The starting design is a nanobody modelled against a DUF3168 domain-containing protein from Alphaproteobacteria. It sits on a surface made mostly of beta strands, with its CDR2 loop lying across them and its CDR3 loop running alongside one.

Target sequence: MSASNELQSLIYDRLVEDAGVHSVCGDRIYDNVPGNVDFPYVTFGPSDVVEDDAECMTGRIETVQLDCWSRQQGRMKEVKSLADAVKAALHEYAGEMTVNALVEMRVTGLRFFKDPDNITAHGVVTVECMVEES

Starting nanobody: QVQLQESGGGLVQAGGSLRLSCAAAGRTLSLYDMGWFRQAPGKEREFVGTMFLKNGYTYYADSVKGRFIISRDNAKNTVYLQMNSLKPEDTAVYYCAATDSPFYEEDDYDYWGQGTQVTVSS

Modelled complex:
Amino acid sequence: MSASNELQSLIYDRLVEDAGVHSVCGDRIYDNVPGNVDFPYVTFGPSDVVEDDAECMTGRIETVQLDCWSRQQGRMKEVKSLADAVKAALHEYAGEMTVNALVEMRVTGLRFFKDPDNITAHGVVTVECMVEES
Amino acid sequence: QVQLQESGGGLVQAGGSLRLSCAAAGRTLSLYDMGWFRQAPGKEREFVGTMFLKNGYTYYADSVKGRFIISRDNAKNTVYLQMNSLKPEDTAVYYCAATDSPFYEEDDYDYWGQGTQVTVSS
């Protein structure tokens, strides 16, 4: 299993089990958004991988984006609550991967945007993950 | 501090294309999230799109999604806005903006250019 796929699975499992995230969006965490989705929800965005070989091990830094979506007539409270819950679940999470090893997970950014229709709010959570490859 | 200067604006017919440049001086653009904004006469400034520092991800306003593309040339310390399939409602002054903060809301950029005029004739 690739390090990127295993990392995505780890993040998904962590978010689905987290009570804080669940209280805001339930289990609505998607890699591929269903055709008729209820708000709020979280999606996996693009990721970026940089190889980071240390002296005695092979590693990578993967930056993962999680997108939080809310539709509360342009109000930002719900999307901010969801993004904060995602941050609380993932920042410095010490989860275990099966093939590869998670060394460190850090939320490094929170950014918020409102769509021009003033109805949909978007929160972008940037997560930096250091992974030791097997 | 980074200093930003837009260029490349002008008059173009509807359906045409135009590429704006945002040249930076003082600091390298690779240190910033970069945003594009626009303001039509008598209207509030509106978000057009952004490019994130960490992963190069781009996010666009719905009104321009699929027509506008943000790119970066680090060697020239310049960010571009490629505008395709232009419409009269795209007529505005376009601004580039930069922030080195990873925690911000829309419009909360620290550094702004002076703007370049784009006029789309029907």
């Amino acid at each position: 299993m690739s390090a990127s796929n295993e990392l995505q699975s780890l993040i998904y499992d962590r978010l689905v089990e987290d009570a804080g995230v669940h209280s805001v969006c339930g289990d609505r965490i998607y890699d591929n958004v269903p055709g008729n989705v209820d708000f709020p929800y979280v999606t996996f965005g693009p990721s970026d991988v940089v190889e980071d070989d240390a002296e005695c091990m092979t590693g990578r830094i993967e930056t993962v984006q999680l997108d939080c979506w809310s539709r509360q007539q342009g109000r930002m409270k719900e999307v901010k609550s969801l993004a904060d819950a995602v941050k609380a679940a993932l920042h410095e999470y010490a989860g275990e991967m099966t093939v590869n090893a998670l060394v460190e997970m850090r939320v490094t950014g929170l950014r918020f945007f409102k769509d021009p229709d003033n109805i949909t709010a978007h929160g972008v959570v940037t997560v930096e993950c250091m992974v030791e490859e097997s | 501090q980074v200093q930003l200067q837009e260029s490349g604006g002008g008059l173009v017919q509807a359906g045409g294309s135009l590429r704006l440049s945002c040249a930076a001086a003082g600091r390298t653009l690779s240190l910033y999230d970069m945003g594009w904004f626009r303001q039509a006469p008598g209207k509030e400034r509106e978000f057009v799109g952004t490019m994130f520092l960490k992963n190069g991800y781009t996010y666009y306003a719905d009104s321009v999604k699929g027509r506008f593309i943000i790119s970066r040339d680090n060697a020239k310390n310049t960010v571009y806005l490629q505008m395709n399939s232009l419409k009269p409602e795209d007529t505005a002054v376009y601004y580039c903006a930069a922030t080195d903060s990873p925690f911000y809301e829309e419009d909360d950029y620290d550094y702004w250019g002076q703007g370049t005029q784009v006029t789309v004739s029907s």

Residues are numbered sequentially along each chain, not by an antibody scheme. In CDR3, the binder's P102, Y104 and E106 form backbone hydrogen bonds with the target strand carrying L110 and F112. Binder residues F47, T50, F52, Y59, Y104 and E106 gather around the target's F113. Salt bridges join the binder's D33, K54 and E105 to the target's R111, E128 and K80, respectively.

Nothing here is measured in a lab: both the structures and the verdicts are computed predictions. At each step, a script makes an edit to the current lead, meaning the best design so far.

## Step 1: E106Q

E106Q versus the starting design: much stronger predicted binding. Glutamate and glutamine both pair with the backbone of target F112, rest against F113 and hydrogen-bond to the backbone of K114, so the contacts alone do not explain the gain. One possibility is that a neutral amide is easier to tuck into this spot than a charged carboxylate, which pays more to give up its water. The variant becomes the current lead, and Q106 is carried forward.

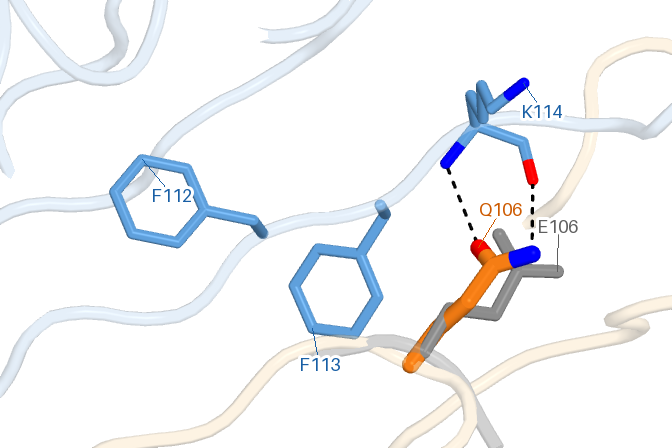
E106Q beside target F112, F113 and K114, with the old side chain in gray, the new one in orange and target residues in blue. Here and below, any dashes link polar atoms that lie close in one sampled model; the text goes by what most predictions agree on, which may be fewer bonds.

## Step 2: Y104W

With Y104W on the binder, predicted affinity drops far below that of the current lead. The tyrosine sits mid-CDR3, where it pairs with the backbone of target L110 and F112, lies against R111 and F113, and hydrogen-bonds to R111. The tryptophan variant cannot be placed reliably on the target. Its side chain is still aromatic, but the larger double ring may not fit the same space. Y104 stays.

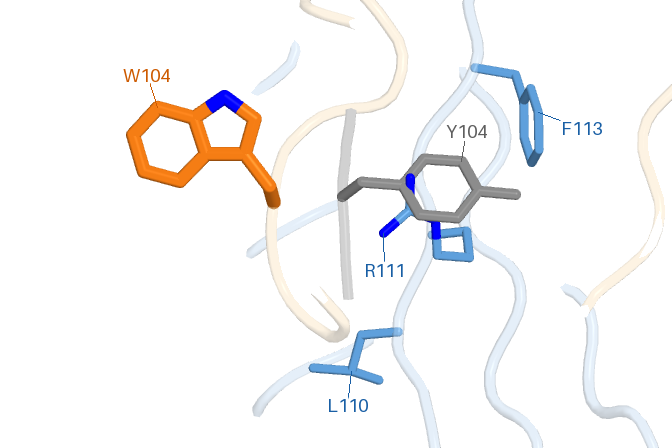
Y104W with target L110, R111 and F113.

## Step 3: F52E

For the F52E variant, computed affinity falls sharply relative to the current lead. F52, in CDR2, nestles among target Q65, R111, F113 and V124, and with glutamate there, no dependable binding arrangement emerges. An acid near R111 might look attractive, but it also puts a charge against the nonpolar F113 and V124, probably a poor trade for the ring that covers them.

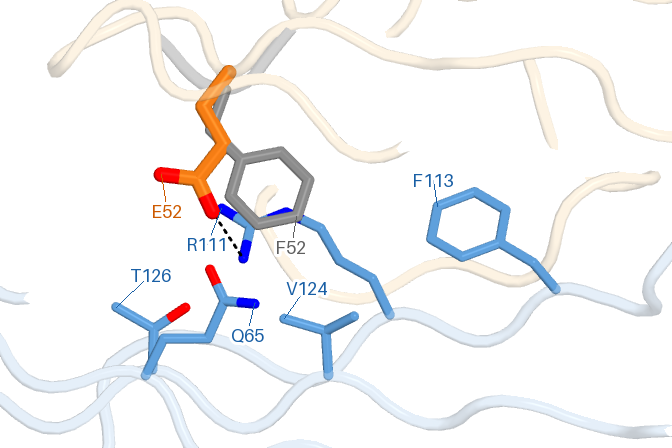
F52E among target Q65, R111, F113, V124 and T126.

## Step 4: F103Y

The F103Y variant is expected to bind more weakly than the current lead. In CDR3, F103 lies along target T108, G109 and L110. Tyrosine keeps those contacts and adds a hydrogen bond to the backbone of target V107, so nothing in the contacts accounts for the loss. A new hydrogen bond has to replace ones made with water, and this one may not repay that cost.

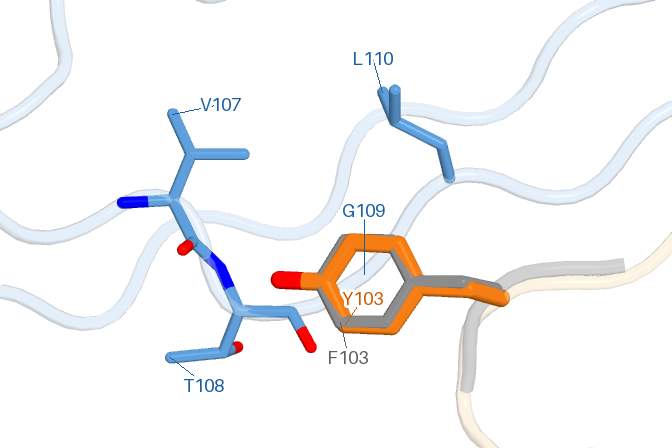
F103Y along target V107, T108, G109 and L110.

## Step 5: F52L

Looking at F52L, the predicted binding verdict is unfavorable next to the current lead. Phenylalanine reaches target Q65, R111, F113 and V124, whereas leucine retains only R111. Leucine is hydrophobic too, but its shorter, branched shape seems unable to span the patch as a flat ring does.

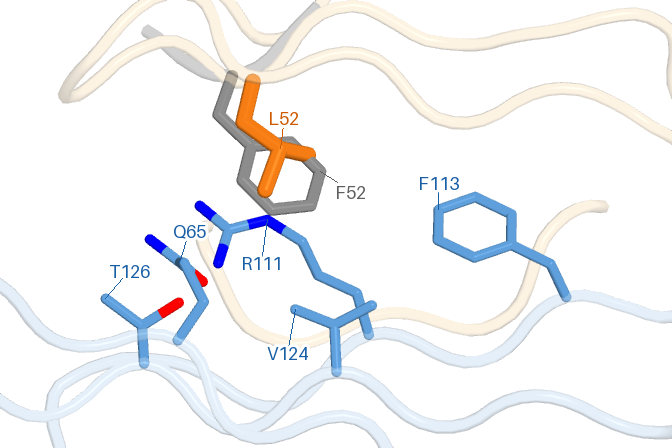
F52L facing target Q65, R111, F113 and V124.

## Step 6: Y57F

Y57F versus the current lead: weaker modelled binding. In the lead, this CDR2 tyrosine touches target P46, Q65 and V124 and hydrogen-bonds to D67. Phenylalanine keeps P46 and Q65, but gives up D67 and V124 for contact with S47 and D48. The hydroxyl may therefore help position the ring as well as supply a polar bond.

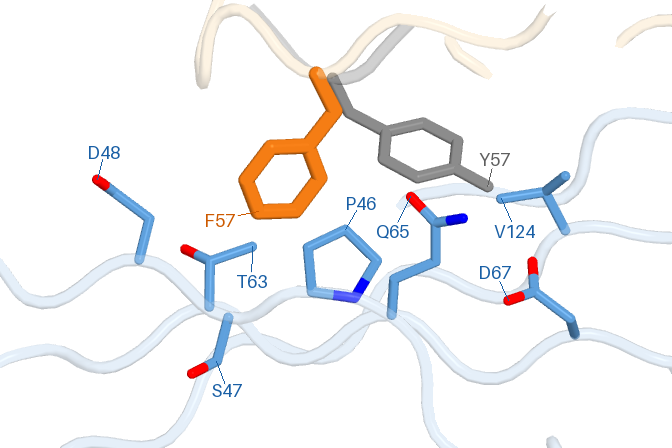
Y57F with target P46, S47, D48, Q65, D67 and V124.

## Step 7: F52M

With F52M on the binder, predicted affinity decreases relative to the current lead. Methionine preserves more of the phenylalanine's contacts than leucine does, holding on to target R111, F113 and V124 while losing Q65. That is still not enough, perhaps because a flexible chain offers less flat surface than a ring and loses more freedom when it settles into place.

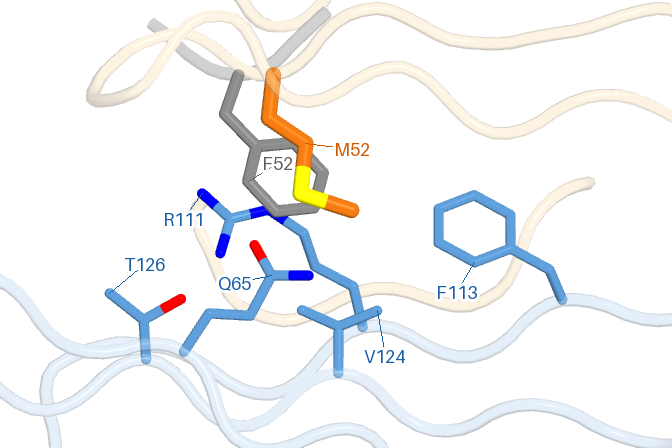
F52M near target Q65, R111, F113 and V124.

## Step 8: D33N

For the D33N variant, predicted affinity falls far below that of the current lead. D33, in CDR1, forms a salt bridge with target R111, and with asparagine the binder's placement becomes uncertain. The two side chains are nearly the same size and shape, which points to the negative charge as the useful feature. The kind of acid-to-amide swap that helps at binder position 106 is costly here, where the acid has a positive partner.

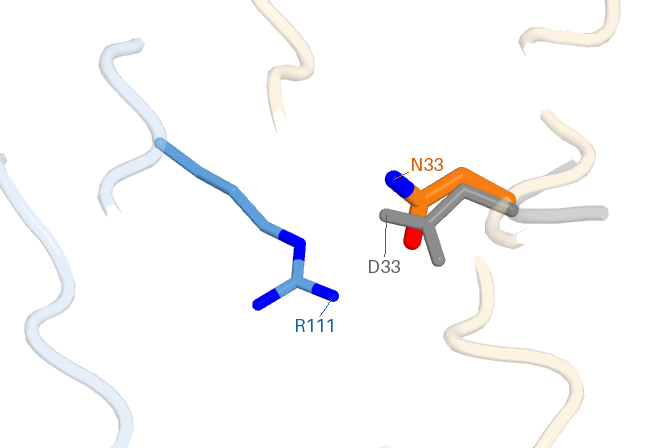
D33N beside target R111, with the variant laid onto the earlier design's pose.

## Step 9: D33T

The D33T variant is expected to show much weaker binding than the current lead. Threonine can form hydrogen bonds, but it is uncharged and cannot reproduce the aspartate's salt bridge to target R111. Again the prediction yields no trustworthy complex, which supports the idea that polarity alone is insufficient here. D33 is retained.

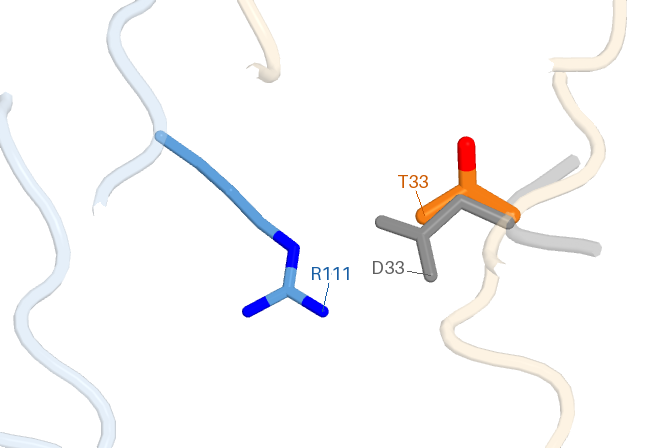
D33T overlaid on the earlier design's pose, next to target R111.

## Step 10: N55R

Looking at N55R, the computed binding verdict is strongly unfavorable against the current lead. In the lead, N55 of CDR2 rests against target D48. Arginine turns that contact into a salt bridge and also reaches target V50, which sounds like progress. Nearby, though, the binder's Y57 loses target Q65, picking up S47 and a hydrogen bond to the backbone of D48.

The long arginine may be disturbing how the loop sits, although these changes do not clearly explain so large a loss. An added salt bridge is no guarantee of a better design.

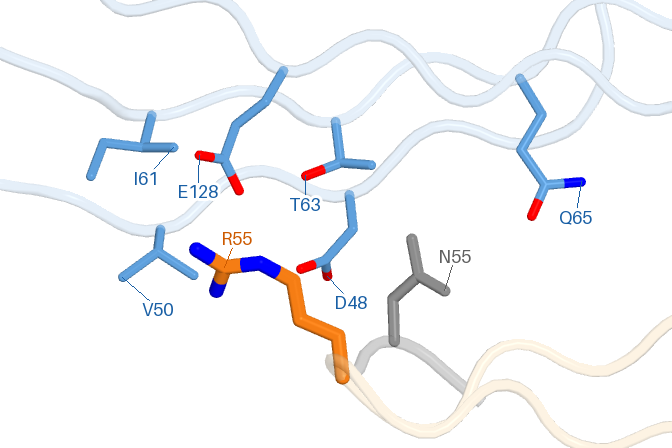
N55R with target D48, V50, Q65 and E128.

## Step 11: Y104Q

Y104Q versus the current lead: far weaker predicted binding. Glutamine could in principle hydrogen-bond to target R111 as tyrosine does, but it has no ring to lay against R111 and F113. The variant finds no convincing position on the target, suggesting that a polar tip cannot stand in for the whole tyrosine.

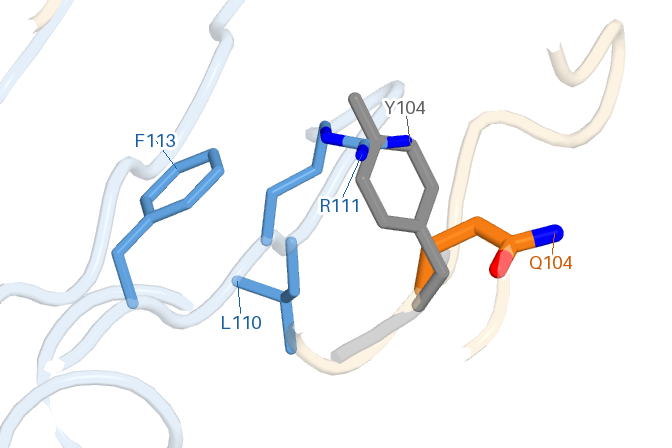
Y104Q beside target L110, R111 and F113.

## Step 12: Y104E

With Y104E on the binder, modelled affinity is greatly reduced relative to the current lead. Glutamate offers target R111 an opposite charge, yet the resulting complex is too uncertain to read contacts from. That arginine already has a partner in the binder's D33, and a further acid probably adds too little to offset losing the tyrosine's contact with target F113.

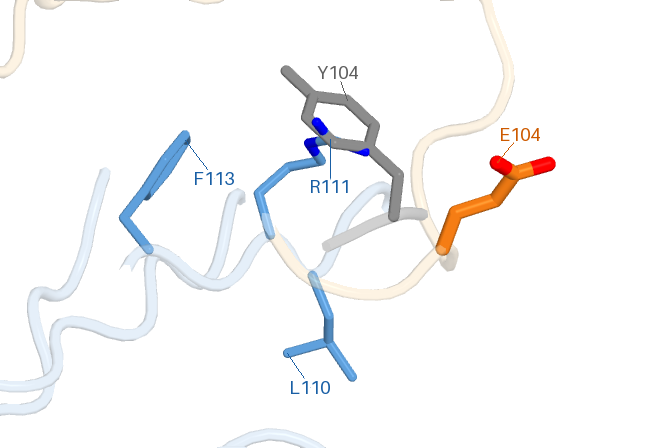
Y104E near target L110, R111 and F113.

## Step 13: F52Y

For the F52Y variant, expected affinity falls steeply from that of the current lead. The edit adds only a hydroxyl to the ring that sits among target Q65, R111, F113 and V124, but the binder no longer has a well-defined predicted seat. The hydroxyl may lack either room or a hydrogen-bonding partner. This would fit the other edits at binder position 52, where nonpolar leucine and methionine cost less than charged glutamate.

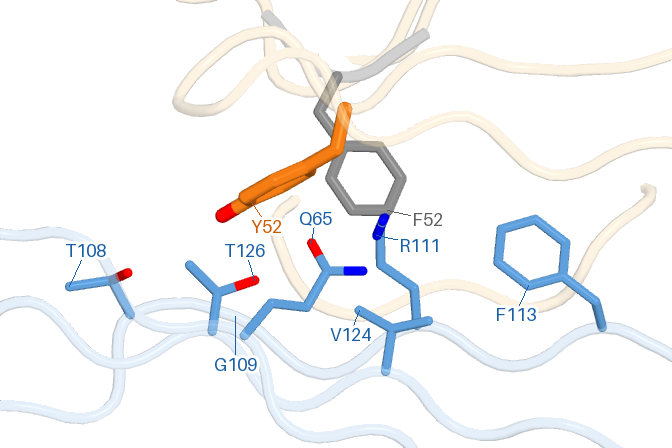
F52Y among target Q65, R111, F113, V124 and T126.

## Step 14: Q106L

The Q106L variant is predicted to bind less well than the current lead. Leucine keeps the backbone pairing with target F112, but loses the glutamine's contact with F113 and its hydrogen bond to the backbone of K114. Since both residues are neutral, being uncharged is apparently only part of what suits this position. Glutamine seems to combine that with the reach and polarity to bond to the target's backbone, and it stays in the lead.

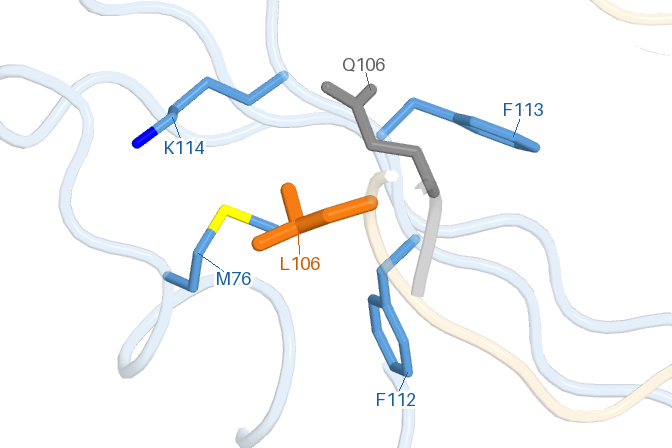
Q106L with target M76, F112, F113 and K114.

## Step 15: P102I

Looking at P102I, the predicted verdict on binding is much poorer than for the current lead. P102 sits against target T108 and G109 and makes a backbone hydrogen bond with L110. The isoleucine variant gives no reliable structure for comparison. Proline restricts the backbone, so it may hold CDR3 in a shape ready to pair with the target strand; the bulkier, branched isoleucine might also crowd this close approach.

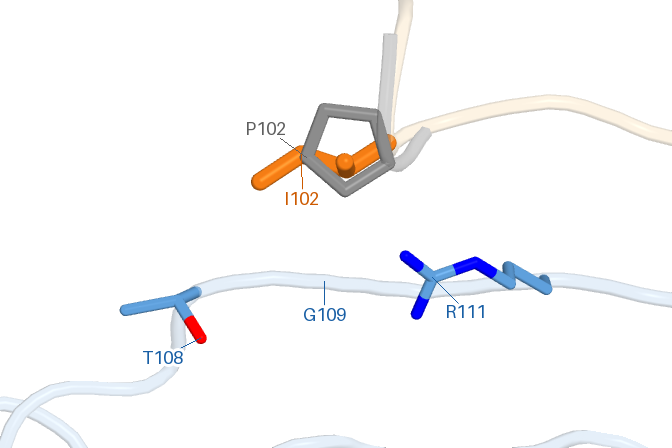
P102I next to target T108, G109 and R111.

## Step 16: Y104D

Y104D versus the current lead: much weaker computed binding. Aspartate carries the same charge as glutamate on a shorter arm, so it has even less surface to offer target R111 and F113 in place of the tyrosine ring. How this variant would dock is unresolved, but the loss of that broad contact is a likely cause.

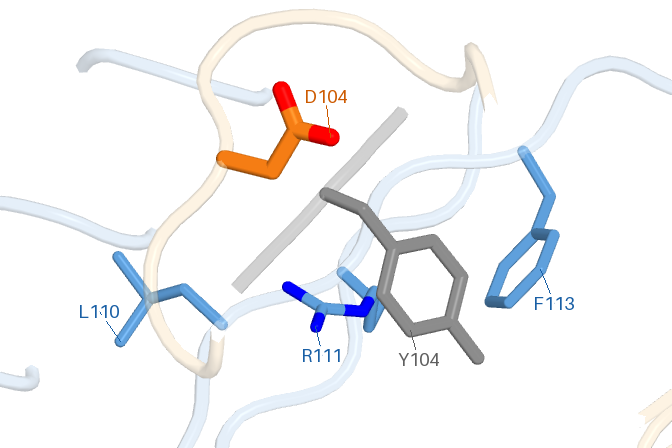
Y104D facing target L110, R111 and F113.

## Step 17: Y104K

With Y104K on the binder, predicted affinity lands far below that of the current lead. Lysine removes the ring that meets target R111 and F113 and would bring a positive charge close to the arginine; no credible binding geometry results. Repulsion may contribute, but acidic, neutral and larger aromatic replacements also fare badly. The simplest reading is that the site favors tyrosine's particular shape and chemistry.

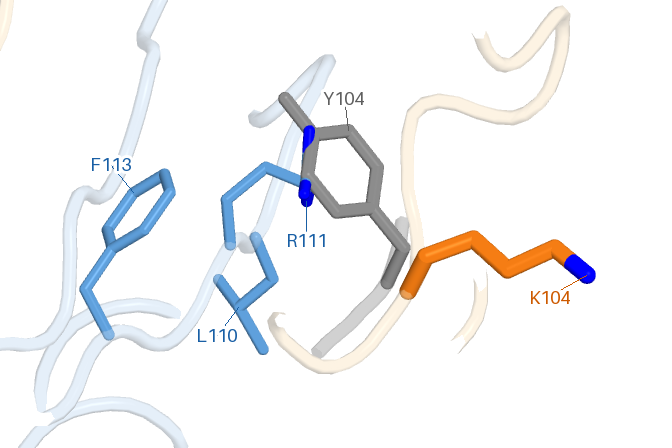
Y104K alongside target L110, R111 and F113.

## Step 18: Y59I

For the Y59I variant, predicted affinity rises relative to the current lead. In the lead, Y59 of CDR2 leans on target F113 and H122. Isoleucine keeps both and also touches V124. A compact, branched hydrocarbon seems to fit this largely nonpolar patch better than the long tyrosine, so a smaller side chain ends up reaching a new neighbor. The variant becomes the current lead, with I59 joining Q106.

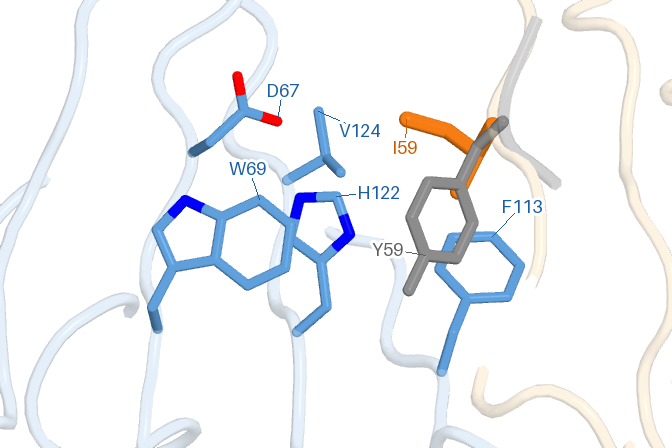
Y59I with target D67, W69, F113, H122 and V124.

## The resulting design

The best design overall carries E106Q and Y59I, and its predicted binding is far stronger than that of the starting nanobody. Its interface is modelled with confidence, though whether it really binds is unknown.

Final nanobody: QVQLQESGGGLVQAGGSLRLSCAAAGRTLSLYDMGWFRQAPGKEREFVGTMFLKNGYTIYADSVKGRFIISRDNAKNTVYLQMNSLKPEDTAVYYCAATDSPFYEQDDYDYWGQGTQVTVSS

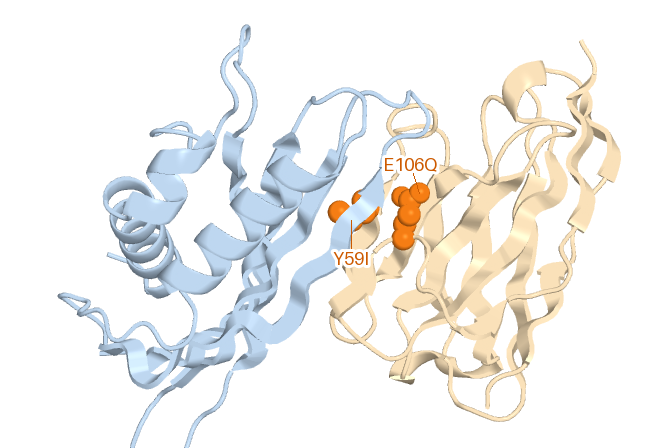
The whole final complex, with the target in pale blue, the binder in pale orange and the side chains from E106Q and Y59I as orange spheres.

## What this target wants

The predictions favor a binder that pairs its CDR3 backbone with the target strand at L110 and F112 while surrounding the side chains of R111 and F113. Around target R111, that means a negative charge at binder position 33, phenylalanine at 52 and tyrosine at 104. Along the rest of CDR3, they favor proline at 102, phenylalanine at 103 and a neutral hydrogen-bonding side chain, glutamine, at 106. In CDR2, they prefer tyrosine to phenylalanine at 57, the small asparagine to arginine at 55, and a branched hydrophobe, isoleucine, at 59 against target F113, H122 and V124. The salt bridge from binder E105 to target K80 is present at both start and finish, but no step tests it.

The predictions argue against neutralizing binder D33, replacing P102 or Y104, and putting polar groups at position 52, where even other nonpolar side chains fall short. They also give no reward for the extra hydrogen bond at binder position 103 or the extra salt bridge at 55. In these models, a close fit around the target's R111 and F113 appears to matter more than adding polar contacts elsewhere.